Biochemist: The target is a PE domain-containing protein from Actinomycetes.

Target sequence: MAEELWLDPDRVASGGRDLASAGKQLGTERSGIGGEVASMSSQRPWGNDDIGQTFEKNYRPIEQQVLLAWEKLGLYVEGLGDAVVDTVRAATESDQHAAVQVERTYRKRS

Starting minibinder: MSDEELLRELEEAVERLAAAVNNLKDAVADGDATPEDIREAVEDVIEALKELRRAMRRMRESQ

Computed backbone of the complex, before any changes:
Amino acid sequence: MAEELWLDPDRVASGGRDLASAGKQLGTERSGIGGEVASMSSQRPWGNDDIGQTFEKNYRPIEQQVLLAWEKLGLYVEGLGDAVVDTVRAATESDQHAAVQVERTYRKRS
Amino acid sequence: MSDEELLRELEEAVERLAAAVNNLKDAVADGDATPEDIREAVEDVIEALKELRRAMRRMRESQ
Repeated sequence: MAEELWLDPDRVASGGRDLASAGKQLGTERSGIGGEVASMSSQRPWGNDDIGQTFEKNYRPIEQQVLLAWEKLGLYVEGLGDAVVDTVRAATESDQHAAVQVERTYRKRS
Repeated sequence: MSDEELLRELEEAVERLAAAVNNLKDAVADGDATPEDIREAVEDVIEALKELRRAMRRMRESQ
């Protein structure tokens, strides 16, 4: 992991930002479209006959599990992306400090 | 479109959404998945939600 970071930090940082954005997008869509779906679901568009009741019985547990998993996955994916970006930033800052010290040493000797 | 066909569409959309969420869970847990793999799985979940919304809207409008 650390060796890959040093080999191509810009690509790794870009991947981290994409993950953070995707995690944030999951949260936004859960709140927006997910809320709209929950609202329509509460109106029972499939009806109240035997077929509709059978669908609802199967659907309600799935709806609850999906919304819960979605929330946790969104937060996890966002946090993973943020952690990747933070790691690359810290490593890049360390390399910049080392490069500055080497440059000052060369100038002093020159 | 018949009520049976609309319900089948809704059932398929629910199944695709559940599958997409499970695929995202698997991608996140996989040590070999790339950020691009995870982003694509996220997009699949969002698209499945949009399809579920569409199927519910069609069902509501047919009632």

Structural biologist: All structures and binding effects here are computed, and none has been tested experimentally.

Biochemist: The first round is L49P. The binder's Leu49 lies against target Ile33, Gly34, Val37 and Trp70. What does proline do?

Structural biologist: Predicted affinity is about the same, so the starting design remains our template, the best design so far. Pro49 keeps Ile33 and Trp70, while binder Met56 gains target Pro45 and binder Arg60 loses target Met40. Proline usually strains a helix, but no net penalty shows.

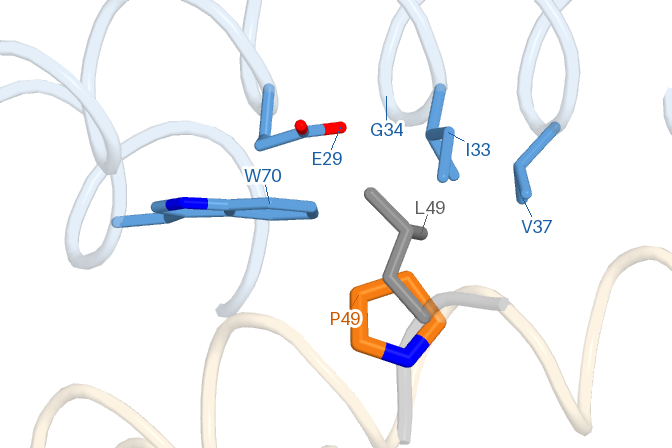
L49P, with the old side chain gray, the new one orange, and target residues including Ile33, Val37 and Trp70 blue. Each close-up shows one of several predicted models, with close polar atoms joined by dashes; the description keeps to bonds found in a majority of the models.

Biochemist: What about V28F? The binder's Val28 touches target Tyr76.

Structural biologist: Predicted affinity falls sharply, and valine stays. The binder can no longer be placed reliably, so there are no new contacts to interpret. The aromatic ring may simply be too bulky here.

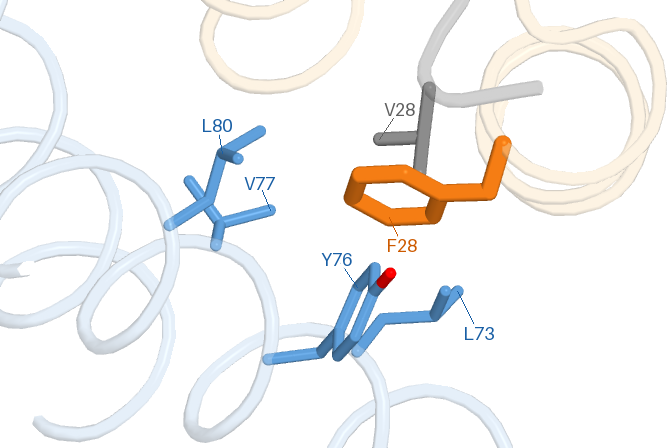
V28F beside target Leu73, Tyr76, Val77 and Leu80.

Biochemist: And D3R? Asp3, early in the binder's first helix, has no consistent contact with the target.

Structural biologist: Predicted affinity rises sharply, and this becomes the template. Arg3 forms a salt bridge with target Asp49, hydrogen-bonds to the backbone of target Trp46 and rests against target Ile51. A long, positive side chain probably suits this acidic loop better than a short, negative one.

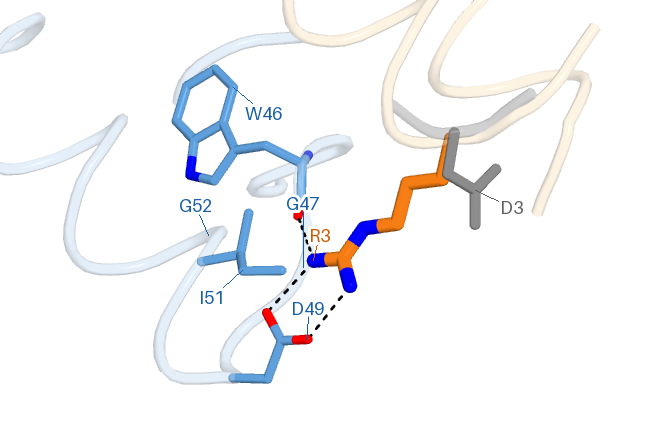
D3R with target Trp46, Asp49 and Ile51.

Biochemist: How does E11M fare? The binder's Glu11 leans on target Phe55.

Structural biologist: It is predicted to improve binding and joins Arg3 in the template. Met11 keeps Phe55 and adds target Asn58 and Tyr59, suggesting that this aromatic patch prefers a flexible, nonpolar partner. Binder Leu7, Leu10 and Leu17 gain target Trp46, Tyr59 and Trp70, respectively, though binder Met56 loses target Val37.

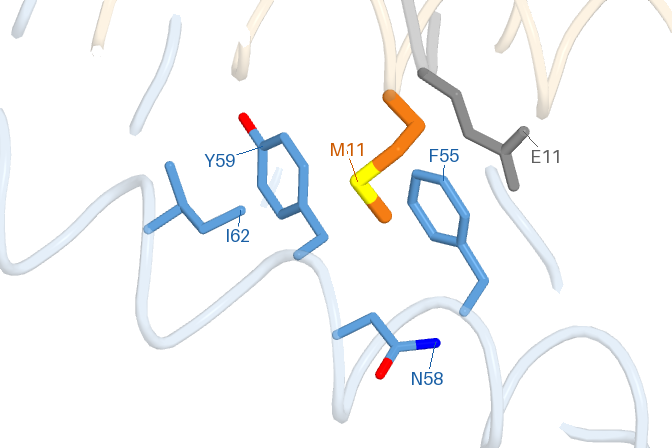
E11M with target Phe55, Asn58, Tyr59 and Ile62.

Biochemist: In the binder's second helix, Val45 meets target Leu26 and Trp70. What happens with V45I?

Structural biologist: It scores about level with the template, so valine stays. Isoleucine touches the same pair, and its extra carbon apparently finds nothing useful to fill.

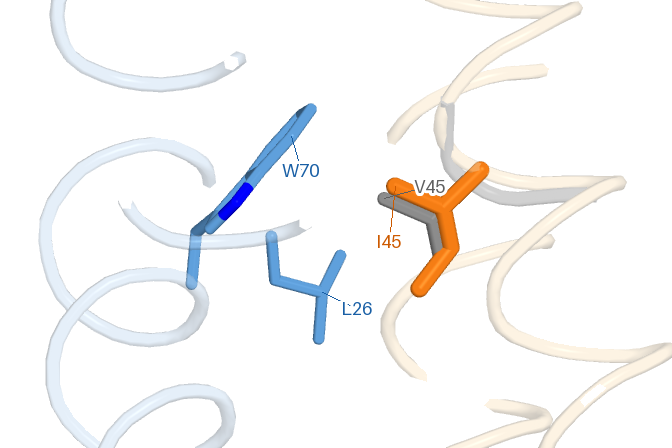
V45I beside target Leu26 and Trp70.

Biochemist: What of Q63M? Gln63, at the binder's tip, touches target Pro45 and hydrogen-bonds to its backbone.

Structural biologist: Predicted binding hardly moves, and the template stands. Methionine still touches Pro45 but loses the hydrogen bond, which may be worth little at a mobile chain end.

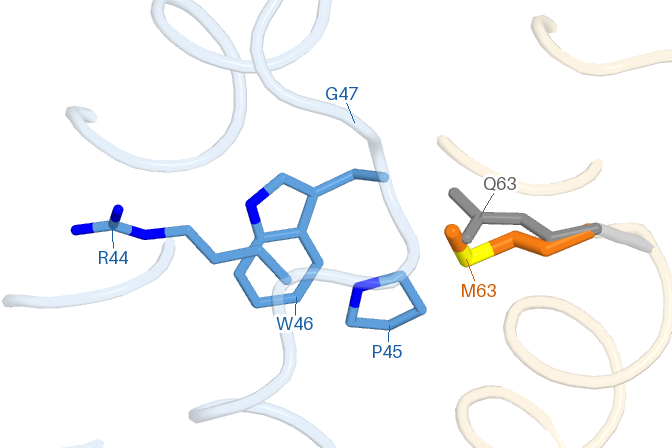
Q63M near target Arg44, Pro45 and Trp46.

Biochemist: The binder's Val14 contacts target Tyr59 and Ile62. How does V14L compare?

Structural biologist: It roughly ties with the template and is not kept. Leu14 adds target Glu63 to those partners, and binder Leu24 reaches target Leu26. Broader contact need not mean higher predicted affinity.

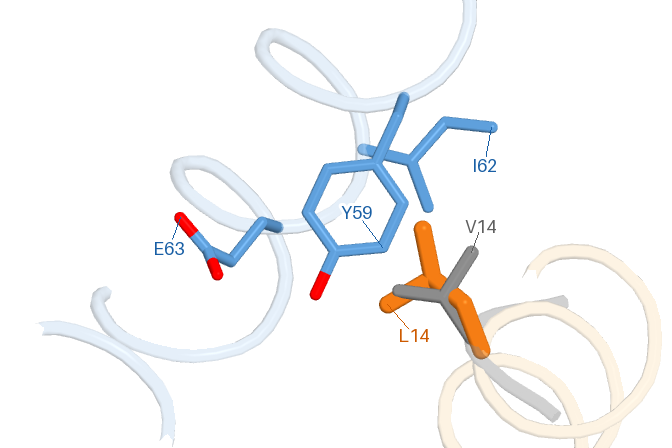
V14L with target Tyr59, Ile62 and Glu63.

Biochemist: And L49G? In the current template, Leu49 touches target Glu29, Ile33, Gly34 and Trp70.

Structural biologist: It scores above the template and is carried forward. Gly49 only grazes Ile33 and Trp70, and binder Lys50 loses target Ile33. On the other helix, however, binder Val14 gains target Glu63, and binder Val21 gains target Val66 and Ala69. Removing bulk may let the binder settle closer. Proline is also smaller than leucine, but its backbone strain might cancel such a benefit.

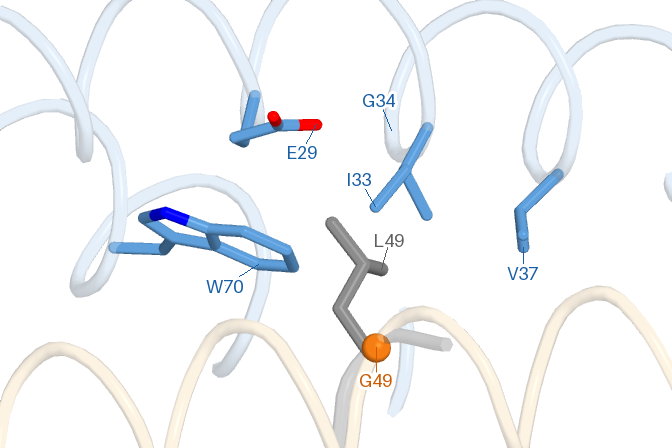
L49G amid target Glu29, Ile33, Gly34, Val37 and Trp70.

Biochemist: What does R60I do? The binder's Arg60 rests on target Met40.

Structural biologist: Predicted affinity holds steady, so arginine remains. Ile60 keeps Met40 and adds target Pro45, while binder Met59 loses target Trp46. The gain and loss may offset each other.

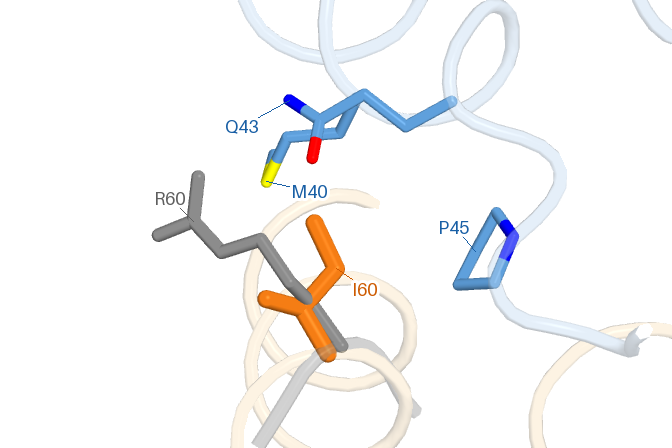
R60I with target Met40, Gln43 and Pro45.

Biochemist: How about Q63D, replacing the binder glutamine that hydrogen-bonds to target Pro45?

Structural biologist: There is no clear shift in predicted binding, and the template stays. Aspartate loses the bond and scarcely reaches Pro45, again suggesting that this contact contributes little.

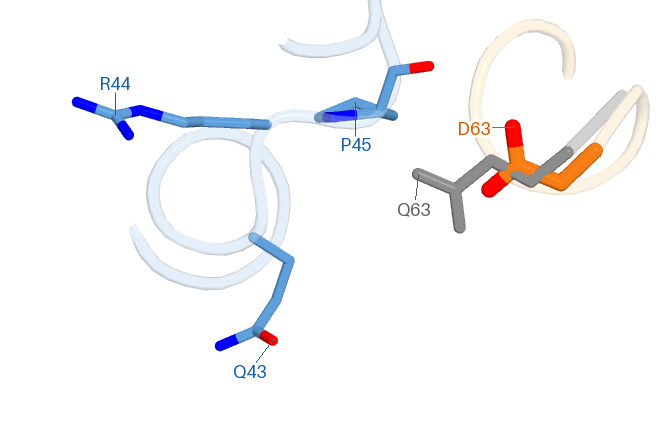
Q63D near target Gln43, Arg44 and Pro45.

Biochemist: This round is V45A, at the binder valine lying against target Leu26 and Trp70. What is the result?

Structural biologist: It scores alongside the template and is set aside. Alanine only brushes those residues, and binder Met59 loses target Trp46. With isoleucine also tolerated, exact size seems unimportant over this range.

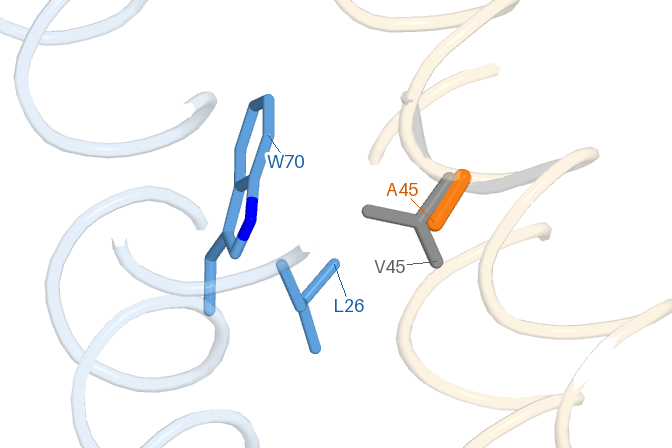
V45A beside target Leu26 and Trp70.

Biochemist: The binder's Arg57 forms a salt bridge with target Glu36 and touches target Met40. What follows from R57K?

Structural biologist: Predicted affinity is essentially unchanged, and arginine stays. Lysine keeps Met40 but lacks the salt bridge. Binder Arg53 also pairs with Glu36, which may make the loss easy to absorb.

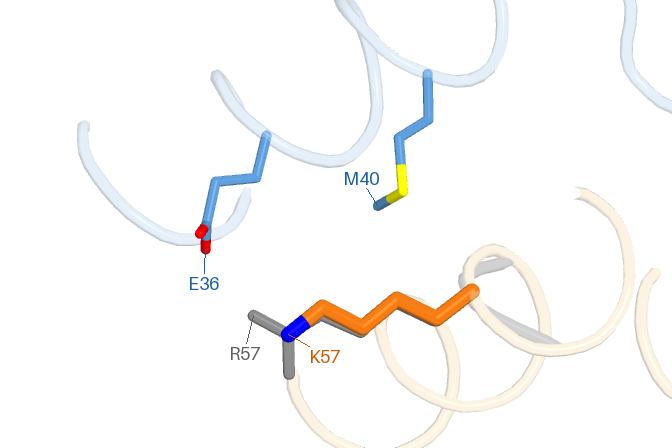
R57K with target Glu36 and Met40.

Biochemist: And Q63S, where the binder's glutamine bonds to the backbone of target Pro45?

Structural biologist: It comes out about even with the template, which is retained. Serine touches Pro45 without the hydrogen bond, so a short polar side chain appears to serve as well as a longer one.

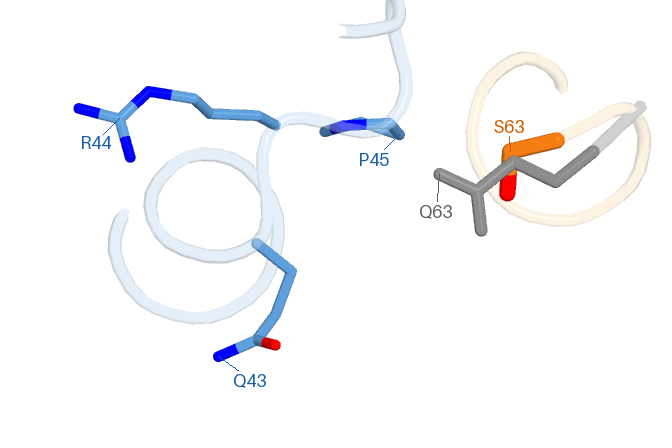
Q63S near target Gln43, Arg44 and Pro45.

Biochemist: The binder's Leu7 sits against target Trp46 and Phe55. How does L7I do?

Structural biologist: It makes little difference to predicted binding, so leucine remains. Ile7 holds Phe55 but loses Trp46. Binder Arg3 and Leu10 still engage that tryptophan, perhaps cushioning the change.

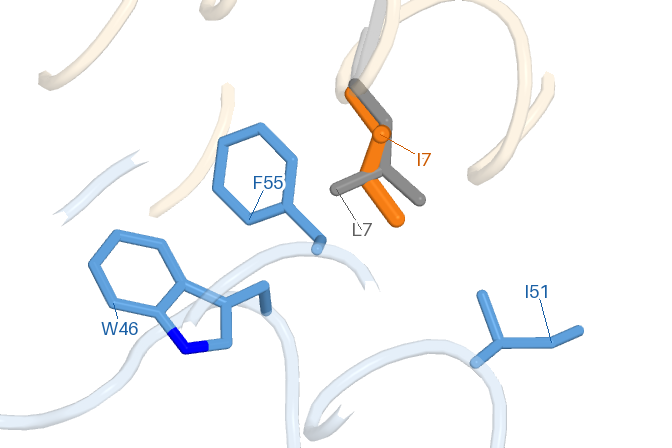
L7I with target Trp46, Ile51 and Phe55.

Biochemist: What about M59L? The binder's Met59 meets target Pro45 and Trp46.

Structural biologist: The two versions score alike, and methionine stays. Leucine reaches both loop residues, so either nonpolar side chain seems able to cover this surface.

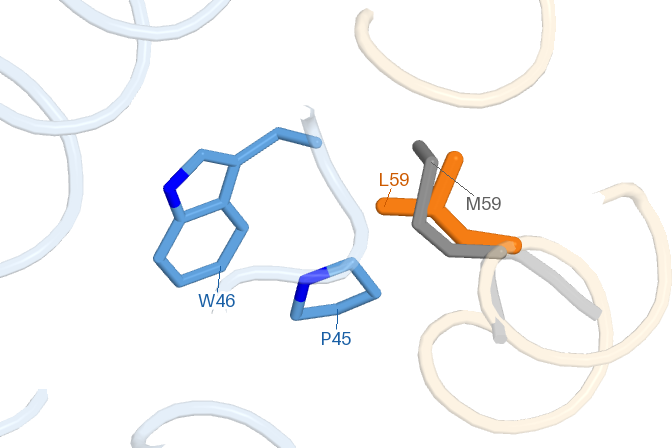
M59L beside target Pro45 and Trp46.

Biochemist: Q63E swaps an amide for an acid at the binder's contact with target Pro45. What happens?

Structural biologist: Predicted affinity stays about where it is, and the template keeps glutamine. Glutamate makes only a glancing contact, with no hydrogen bond. Together with methionine, aspartate and serine, it points to a position largely indifferent to chemistry.

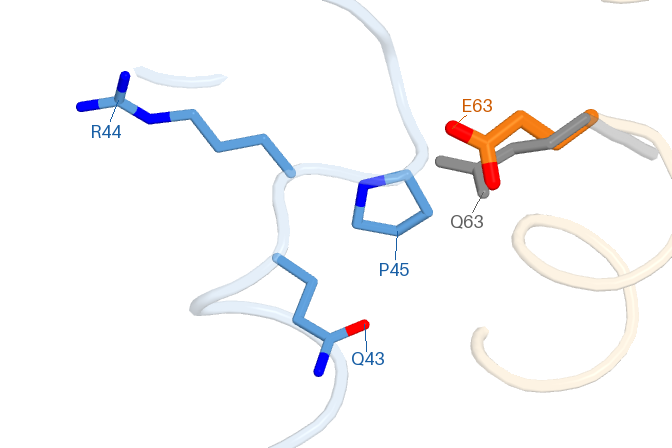
Q63E near target Gln43, Arg44 and Pro45.

Biochemist: The binder's Lys25 lies along target Leu73. How does K25M compare?

Structural biologist: It is predicted to leave binding much the same and is not adopted. Methionine also touches Leu73. The hydrocarbon part of lysine probably already supplies what that contact needs.

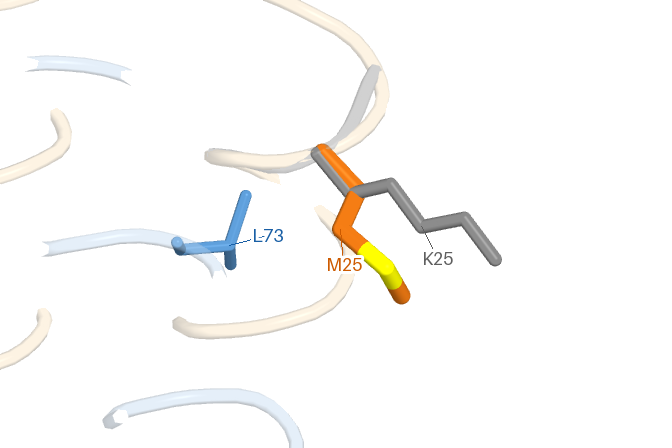
K25M beside target Leu73.

Biochemist: And L17W? The binder's Leu17 contacts target Val66 and Trp70.

Structural biologist: It scores on a par with the template, so leucine stays. Trp17 keeps both and adds target Glu63 and Leu67. Binder Lys50, Arg53 and Met56 gain target Ile33, Met40 and Val37, respectively, while binder Leu7, Leu10 and Met11 lose target Trp46, Tyr59 and Asn58. The large ring seems to redistribute contact without a net benefit.

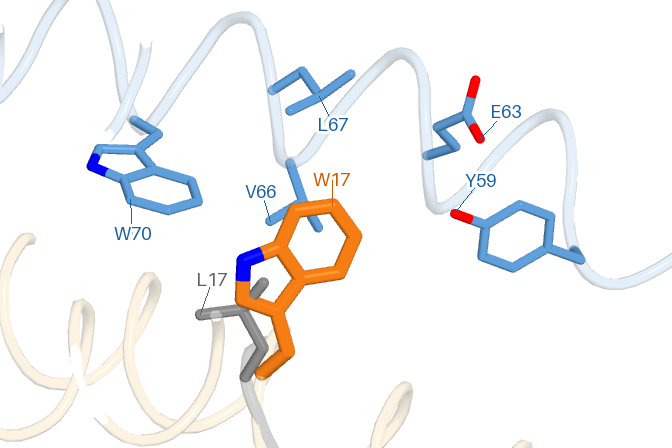
L17W with target Glu63, Val66, Leu67 and Trp70.

Biochemist: What does V14G do? The binder's Val14 now touches target Tyr59, Ile62 and Glu63.

Structural biologist: Predicted affinity shows no real change, and valine is retained. Glycine keeps just a faint contact with Ile62. The contacts do not explain why losing the side chain costs so little.

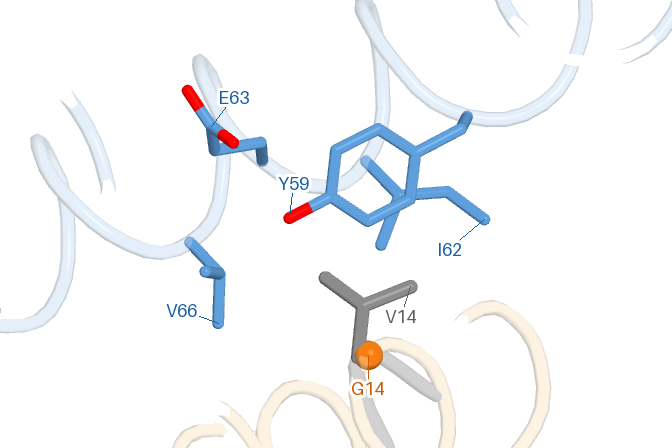
V14G with target Tyr59, Ile62, Glu63 and Val66.

Biochemist: Which design ranks best overall?

Structural biologist: The one carrying D3R+E11M+L49G, which scores far above the start and has a confidently modeled interface.

Its sequence: MSREELLRELMEAVERLAAAVNNLKDAVADGDATPEDIREAVEDVIEAGKELRRAMRRMRESQ

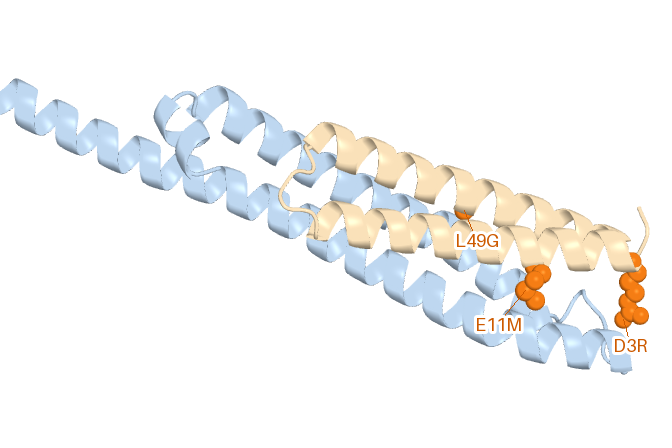
The whole complex, with the target pale blue, the binder pale orange, and the changes D3R+E11M+L49G as orange spheres.

Biochemist: So what does this target want from a binder?

Structural biologist: The predictions favor two helices presenting a mostly nonpolar face. On the first, binder Leu7, Leu10 and Met11 cover the target's aromatic patch of Trp46, Phe55 and Tyr59, while binder Leu17, Val21, Leu24 and Val28 follow the target helix from Val66 to Tyr76. On the second, binder Val42 and Ile46 meet target Leu26, and binder Met56 and Met59 meet target Trp46. Polar contacts complete the interface: binder Arg39 hydrogen-bonds to target Asp18, Ser21 and Gln25, and binder Arg53 pairs with target Glu36. Many of these positions are never varied, so their importance is inferred from structure alone.

The clearest preferences in the binder are arginine at position 3, facing target Asp49, methionine over glutamate at 11, and glycine over leucine at 49, where less bulk may allow a closer fit. Positions 7, 14, 17, 25, 45, 57, 59, 60 and 63 tolerate the individual changes tried without clear gain. The predictions argue against acidic side chains at binder positions 3 and 11, and strongly against phenylalanine at 28, where they favor the compact valine.